User: Which surface of the archaeal sulfurtransferase subunit TusB does this nanobody cover?

The target sequence is: MKLIVLNTHDKDILEKTMNSKADLLLMQDAVLFCNNGRKDAPEFGDRKVYALKVDMEKRGLSNRMVDGIELIDYDGMVDLLFSEYTVVNL

The starting nanobody is: DVQLQESGGGLVQAGGSLRLSCAASGSVLSFLVLGWWRQAPGKEREFVARIIIGVSIKLADSVKGRFTISIDSAENTLALQMNRLKPEDTAVYYCFAYQNGRYWGQGTQVTVSS

Computed backbone of the complex, before any changes:
């Protein structure tokens, strides 16, 4: 299993992940991809998508989140980072 | 590029203490997570303790009250103080870090004799 960690709201970097079936962990500005108010919101398909809760809250996105995103706290983040996943930062 | 190096392992009698250190290339405070895992012969690697920088500290239930994890800013090291050691604490102890990826040290042997 592969987990790709994204920290930036960079569409070119997100596009590089589309050829894999890797699950996503969104942190910092990358949580902006979860905003349901944008017409250019990405489609995540069958991938599991996790978003760091504190980063969503700091950006006012808690009530504007696309469906299917799992919010995690810092402890959940560490559990993912040290799970059976192969972790890649982009 | 991150390099981690453990030190401080050795042979100790049950009930004794050891202090492990982990040196990192660059500042230890630049990481998001620092911690320790261990692996006993014939067992899977298991969590011991972690620091999420500026957020929290967590210890495995089996070491709570006996082990303390800390950062020594002056030495630029991650430390694990191990008190009241038991034979079941015998393992190779690995420093780990997360920043832009997961990083592991090479490990240091701790042996606790009965």

Reply: It covers a largely hydrophobic helix, from target Y74 to F82, and the neighbouring strand carrying V87 and N89. Binder L32, V33, I52 and V55 meet the helix's first half, R50 forms a salt bridge with target D75, and W37, F96 and W104 surround target F82. Binder Y98 and R102 reach toward the strand. Numbering is sequential along each chain, not an antibody scheme. Every structure and outcome here is computed, and none is measured.

User: With that design as the baseline, estimate whether V to L at position 55 plus F to M at position 96 improves, impairs or maintains binding.

Reply: It likely impairs binding. Binder V55 rests against target Y74, and F96 against F82. The mutant cannot be placed reliably, so its contacts are unknown. Losing an aromatic pairing may matter, but the mutations cannot be separated.

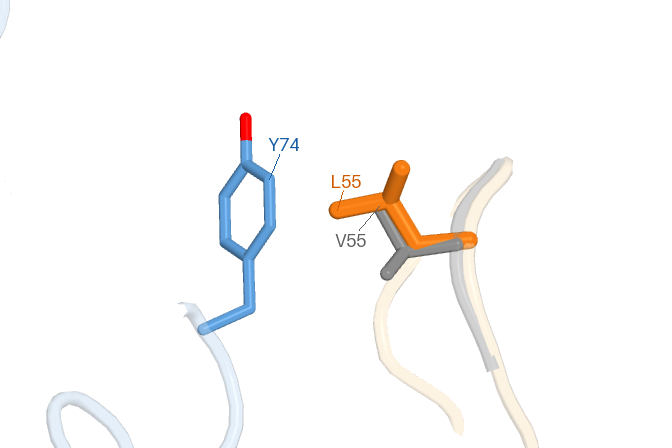
V to L at position 55 near target Y74, overlaid on the baseline pose, with the old side chain gray, the new one orange and target residues blue. Here and below, any dashes link polar atoms that lie close in one sampled model; the discussion ignores those that don't recur across predictions.

User: Is V to K at position 33 plus F to M at position 96 expected to increase affinity?

Reply: No, a decrease is expected, again without a dependable pose. Binder V33 touches target V78, an unpromising neighbour for a charged lysine. Both mutants so far also replace F96, which could be a shared cause.

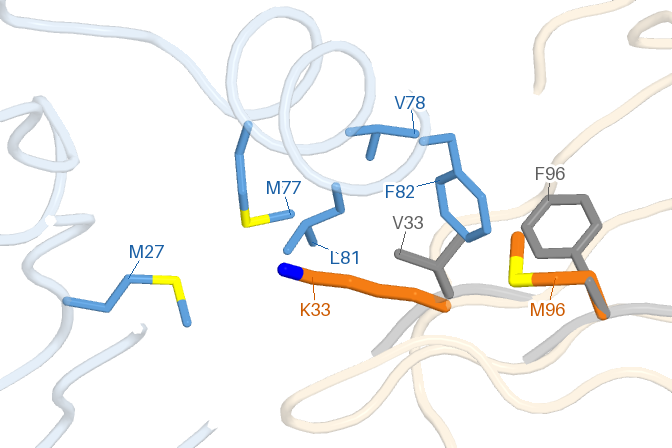
V to K at position 33 and F to M at position 96, overlaid on the baseline pose near target V78 and F82.

User: Say whether L to F at position 32 plus R to V at position 50 hurts or helps binding.

Reply: It is predicted to hurt. Binder L32 lies against target M77, while R50 pairs with D75 and leans on V78. The mutant's placement is uncertain, but valine cannot make that salt bridge, a plausible part of the loss.

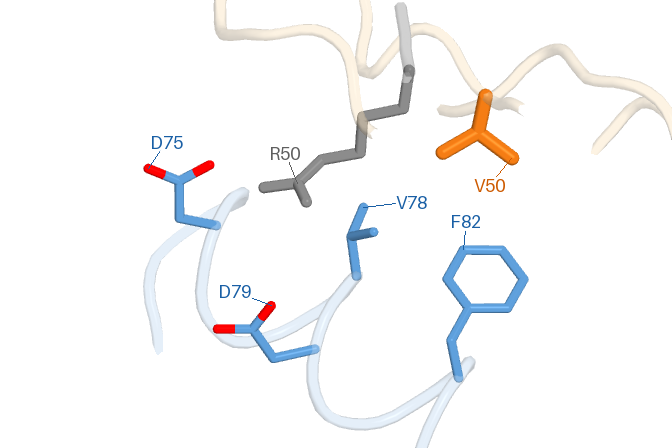
R to V at position 50, with target D75, V78, D79 and F82.

User: Would you expect Y to S at position 98 to destabilise the complex?

Reply: Yes, it is likely destabilised. Binder Y98, in CDR3, covers target L81 and hydrogen bonds to N89. No trustworthy pose emerges with serine, which keeps a hydroxyl but probably offers too little hydrophobic surface.

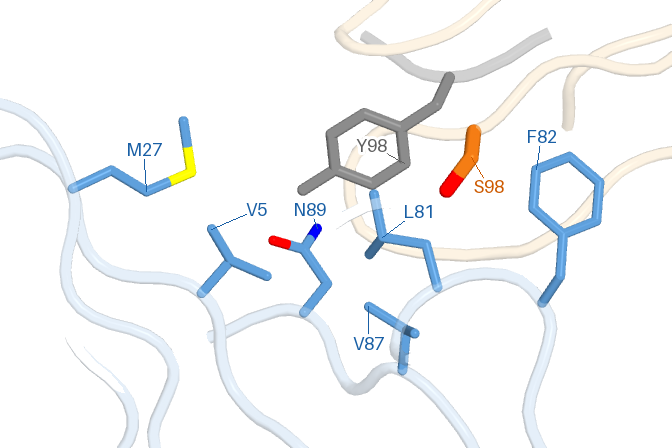
Y to S at position 98, with target M27, L81 and N89.

User: What is your estimate for R to M at position 102?

Reply: Binding likely improves. Binder R102 hydrogen bonds to the backbone of target L81 and Y85 and touches F82 and V87. Methionine gives up those bonds and settles against L81 and F82, suggesting that this patch prefers an uncharged, hydrophobic side chain. This mutant becomes the baseline.

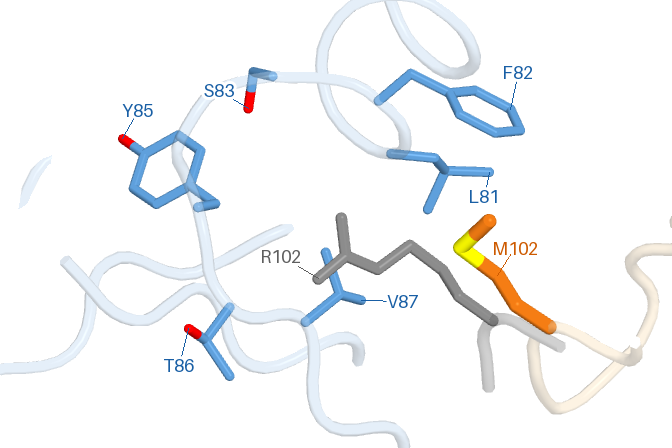
R to M at position 102, with target L81, F82, Y85 and V87.

User: Is I to R at position 53 plus Y to I at position 98 expected to raise affinity?

Reply: Yes, an increase is expected. Binder position 53 has no consistent target contact either way. I98 loses the hydrogen bond to target N89 but stays against L81. Meanwhile, binder M102 gains a backbone hydrogen bond to N89, Y103 touches N89, and L32 reaches target M27. The smaller hydrophobe may let CDR3 approach the strand, though neither mutation is isolated. Both are carried forward.

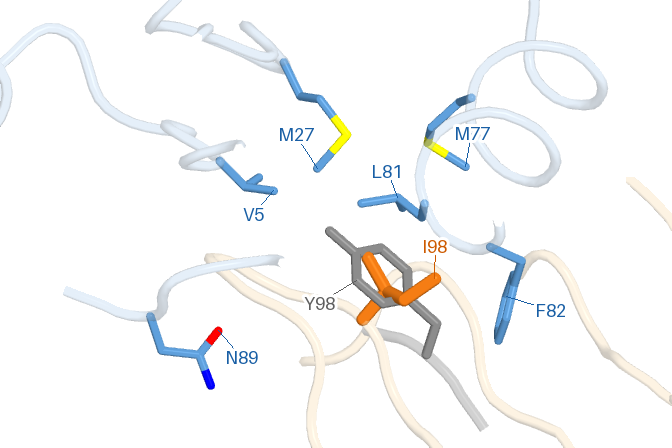
Y to I at position 98, with target M27, M77, L81 and N89.

User: Does I to S at position 52 plus Y to V at position 103 hurt or help?

Reply: It is predicted to hurt badly. Binder I52 sits against target Y74, and Y103 against N89. Both replacements are smaller and may leave those residues uncovered, but the mutant's pose is too uncertain to tell.

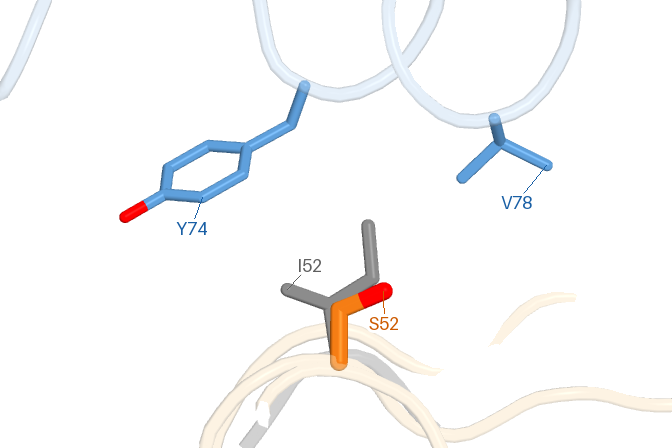
I to S at position 52, overlaid on the baseline pose near target Y74 and V78.

User: Would I to N at position 52 destabilise the complex?

Reply: Yes, it is likely much less stable. Where isoleucine fits against target Y74, asparagine only grazes Y74, D75 and V78. The binder shifts, and its R53 meets Y74 as V55 leaves it. A polar amide seems a poor substitute beside this ring.

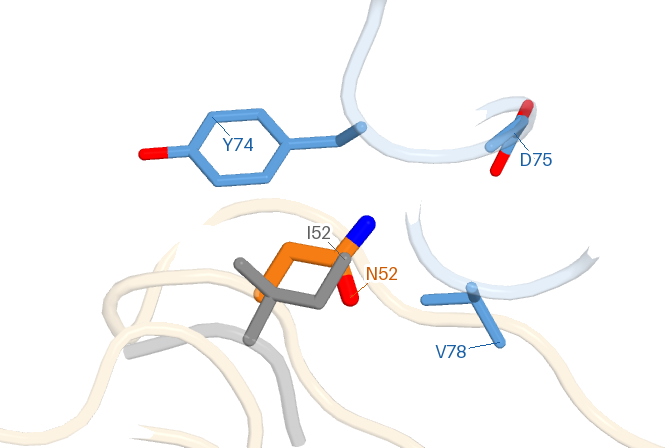
I to N at position 52, with target Y74, D75 and V78.

User: Estimate the effect of G to L at position 101.

Reply: It likely impairs binding severely. Binder G101 only brushes target V5 and N89, while leucine presses against V5, N7 and N89. The pose moves: binder V33 and F96 gain helix contacts, but L32 loses target M27 and M77, and R50 loses V78. A bulky hydrophobe may suit this partly polar spot poorly.

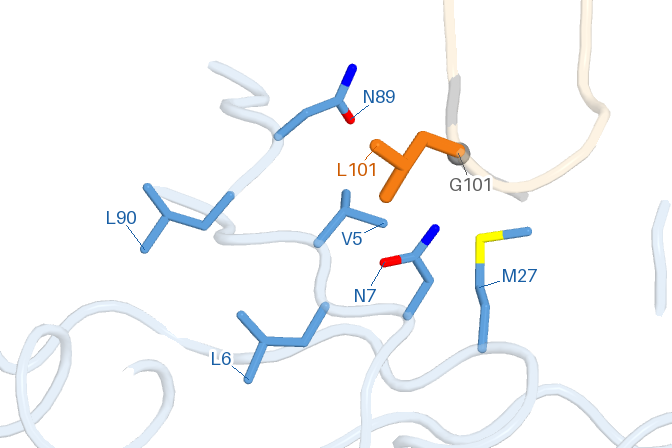
G to L at position 101 near target V5, N7 and N89, with the baseline binder overlaid on the new pose.

User: Is R to P at position 50 plus Y to S at position 103 expected to increase affinity?

Reply: No, a large decrease is expected, with no reliable placement. Proline cannot replace binder R50's salt bridge to target D75 and may distort the binder's strand. Serine also removes the ring lying against target N89, so either mutation could be responsible.

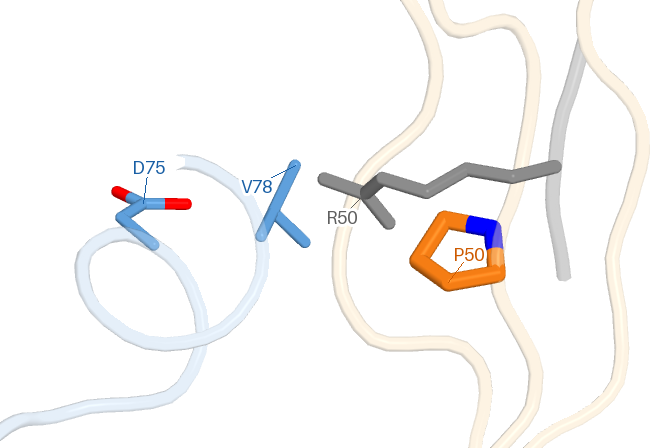
R to P at position 50, with target D75 and V78.

User: Say whether V to T at position 55 hurts or helps.

Reply: It is predicted to hurt. Threonine resembles valine in shape but is more polar, and it loses steady contact with target Y74. Binder L32 also loses target M77, and W104 loses F82. New contacts from binder R45, including hydrogen bonds to the backbone of target L81 and S83, apparently do not compensate.

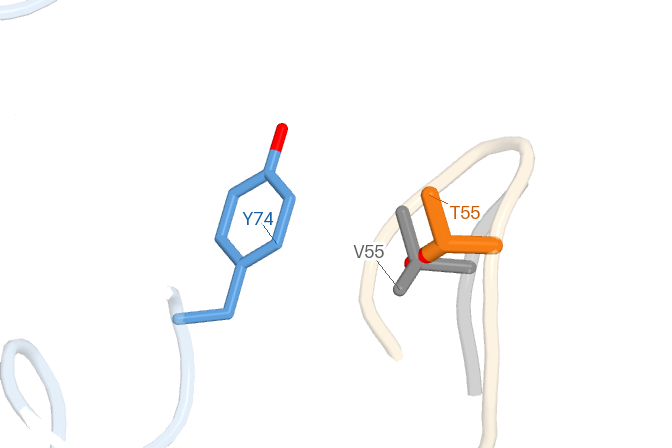
V to T at position 55, with target Y74.

User: Would you expect L to D at position 32 to destabilise the complex?

Reply: No, it is likely stabilised. Binder L32, in CDR1, touches target M27, Y74 and M77. Aspartate concentrates on Y74, lying against it and forming a hydrogen bond. The pose shifts so that binder V33 also meets Y74 and R45 bonds to the backbone of target L81 and S83. Binder R50, V55 and I98 lose their contacts with V78, Y74 and L81, respectively. The new polar anchor may favor a better overall fit, and this mutant becomes the baseline.

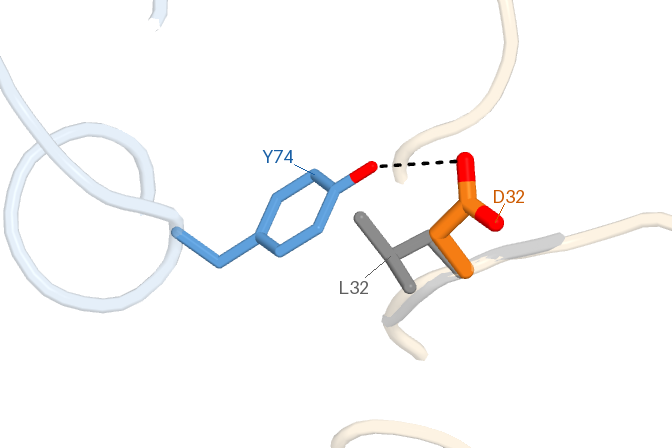
L to D at position 32 near target Y74, with the previous binder overlaid on the new pose.

User: What is your estimate for F to W at position 96 plus I to V at position 98?

Reply: Binding is likely impaired. Binder W96 keeps target V78 and F82 but loses L81, while position 98 moves from Y74 and M77 to M27 and L81. In the shifted pose, binder D32 trades Y74 for target M27 and Q28. Resizing these hydrophobes together seems to disturb the fit.

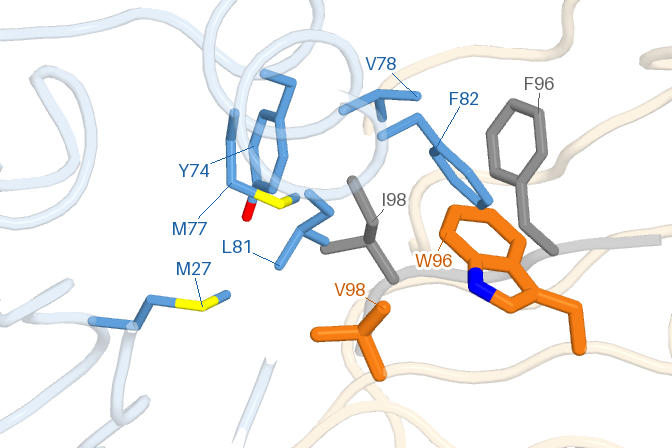
F to W at position 96 and I to V at position 98, with target M27, Y74, M77, V78, L81 and F82.

User: Is G to N at position 101 plus M to I at position 102 expected to increase affinity?

Reply: Yes, an increase is expected. Binder N101 hydrogen bonds to target N89, which glycine only skims. I102 loses target V87 but keeps V5, M77, L81 and the backbone bond to N89. Elsewhere, binder K58 gains a salt bridge with target D79, I52 reaches D75, and N100 meets Q28, while F96, I98 and Y103 each lose a contact. An amide plausibly suits position 101 better than leucine, although the credit belongs to the pair. Both enter the baseline.

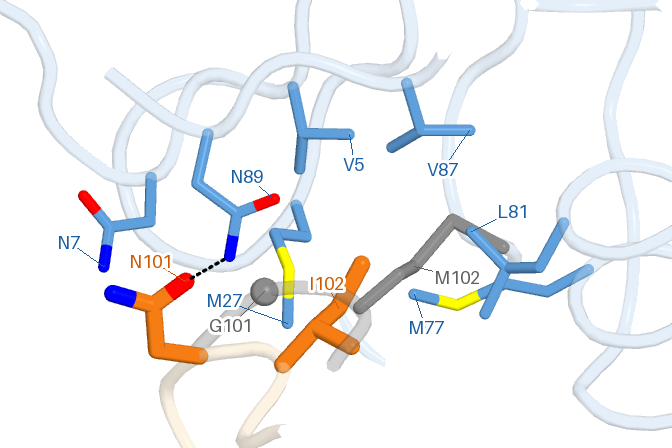
G to N at position 101 and M to I at position 102, with target V5, M77, L81 and N89.

User: Does I to Y at position 98 hurt or help now?

Reply: It is predicted to hurt. Binder I98 touches target M77, whereas tyrosine also reaches target M27, L52 and Y74 and hydrogen bonds to Q28. However, binder N100 loses Q28 and I102 swaps M77 for M27. The ring may displace its neighbours, though the contacts alone do not explain the loss.

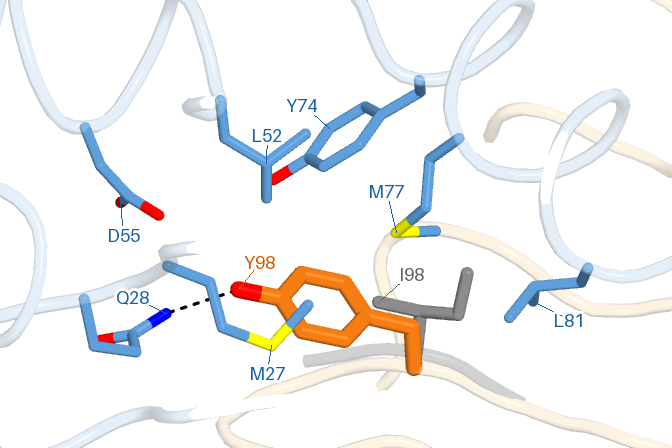
I to Y at position 98, with target M27, Q28, L52, Y74 and M77.

User: Would I to N at position 52 plus I to Y at position 98 destabilise the complex?

Reply: Yes, it is likely destabilised greatly, and no credible pose emerges. The pair replaces the isoleucines facing target Y74, D75 and M77. Each mutation has already been unfavorable alone, so their costs may combine.

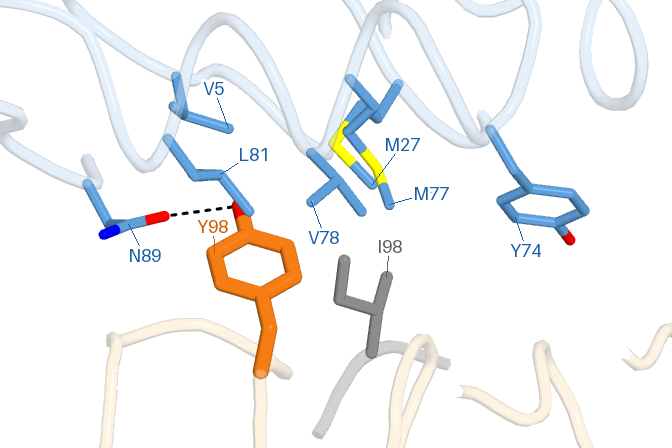
I to Y at position 98, with target M27, Y74, M77 and L81.

User: Estimate the effect of I to N at position 52 plus I to K at position 102.

Reply: It likely impairs binding severely. Binder N52 keeps target Y74 but loses D75. K102 gives up target V5, M77 and the N89 bond, touching L81 and F82 and bonding to the L81 backbone, much as the original arginine does. The pose shifts, and binder D32 and V33 leave Y74. A positive charge may pull position 102 from its hydrophobic site, but its effect is not isolated.

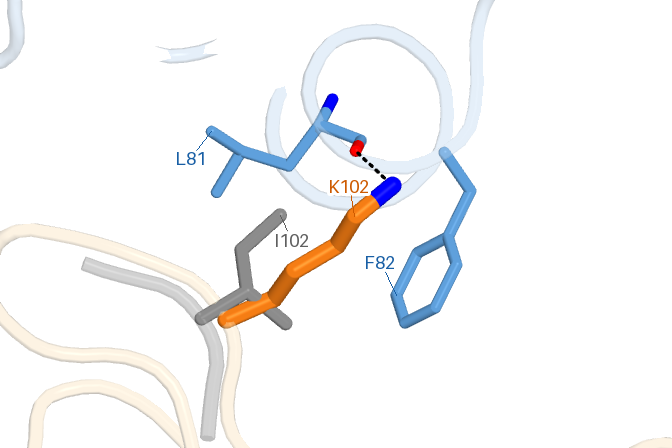
I to K at position 102 near target L81 and F82, with the baseline binder overlaid on the new pose.

User: Is I to N at position 52 alone expected to increase this baseline's affinity?

Reply: No, a decrease is expected. Asparagine hydrogen bonds to target D75 but loses Y74, which binder I98 now touches. The bond apparently cannot replace isoleucine's hydrophobic contact. The drop is milder than in the two preceding mutants, suggesting that Y98 and K102 add costs of their own.

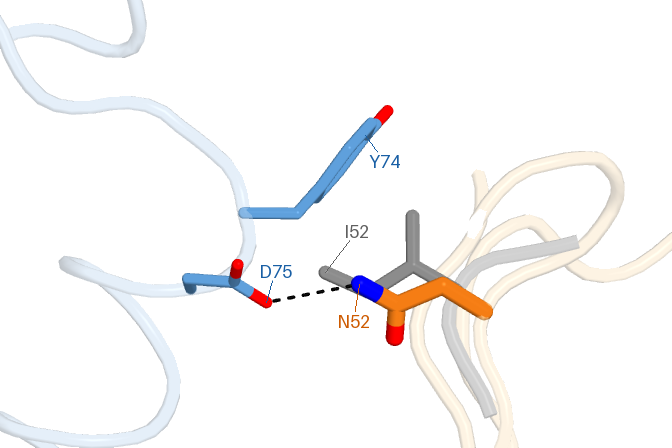
I to N at position 52, with target Y74 and D75.

User: Say whether D to F at position 32 plus I to L at position 102 hurts or helps.

Reply: It is predicted to hurt. Binder F32 still touches target Y74 but cannot supply aspartate's hydrogen bond. L102 keeps target L81 and the backbone bond to N89 but loses V5 and M77, and binder W104 loses L81. Either mutation could account for the decline.

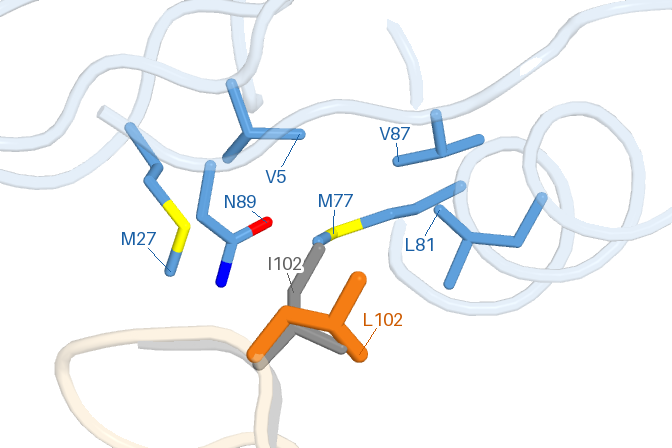
I to L at position 102, with target V5, M77, L81 and N89.

User: Which design is best overall, and what does this target want?

Reply: The best carries D32, R53, I98, N101 and I102. It is predicted to bind far better than the start, with a confidently modelled interface.

Its sequence is: DVQLQESGGGLVQAGGSLRLSCAASGSVLSFDVLGWWRQAPGKEREFVARIIRGVSIKLADSVKGRFTISIDSAENTLALQMNRLKPEDTAVYYCFAIQNNIYWGQGTQVTVSS

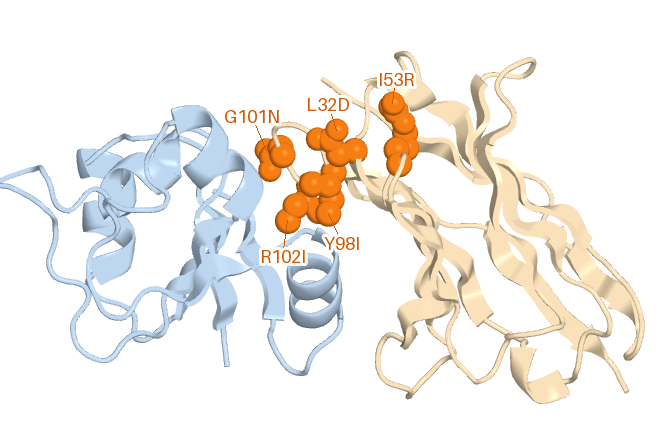
The whole final complex, with the target pale blue, the binder pale orange and side chains that differ from the start as orange spheres.

The predictions favor a hydrophobic centre with polar anchors around it. Binder W37, F47, F96 and W104 enclose target F82, I98 meets M77, and I102 covers V5, M77 and L81. Target Y74 is best served by hydrophobic V33 and I52 alongside a hydrogen bond from D32. Around the edge, binder R50 and K58 pair with target D75 and D79, R45 bonds to the backbone at the helix's end, and N101 and the I102 backbone bond to N89. R53 has no demonstrated role.

The predictions disfavor small polar residues at binder positions 52 and 55, serine or tyrosine at 98, leucine at 101 and positive charge at 102. Keeping R50 and F96 looks prudent, though they are only replaced alongside other mutations. Above all, the predictions favor side chains that preserve their neighbours' fit over those that merely add contacts.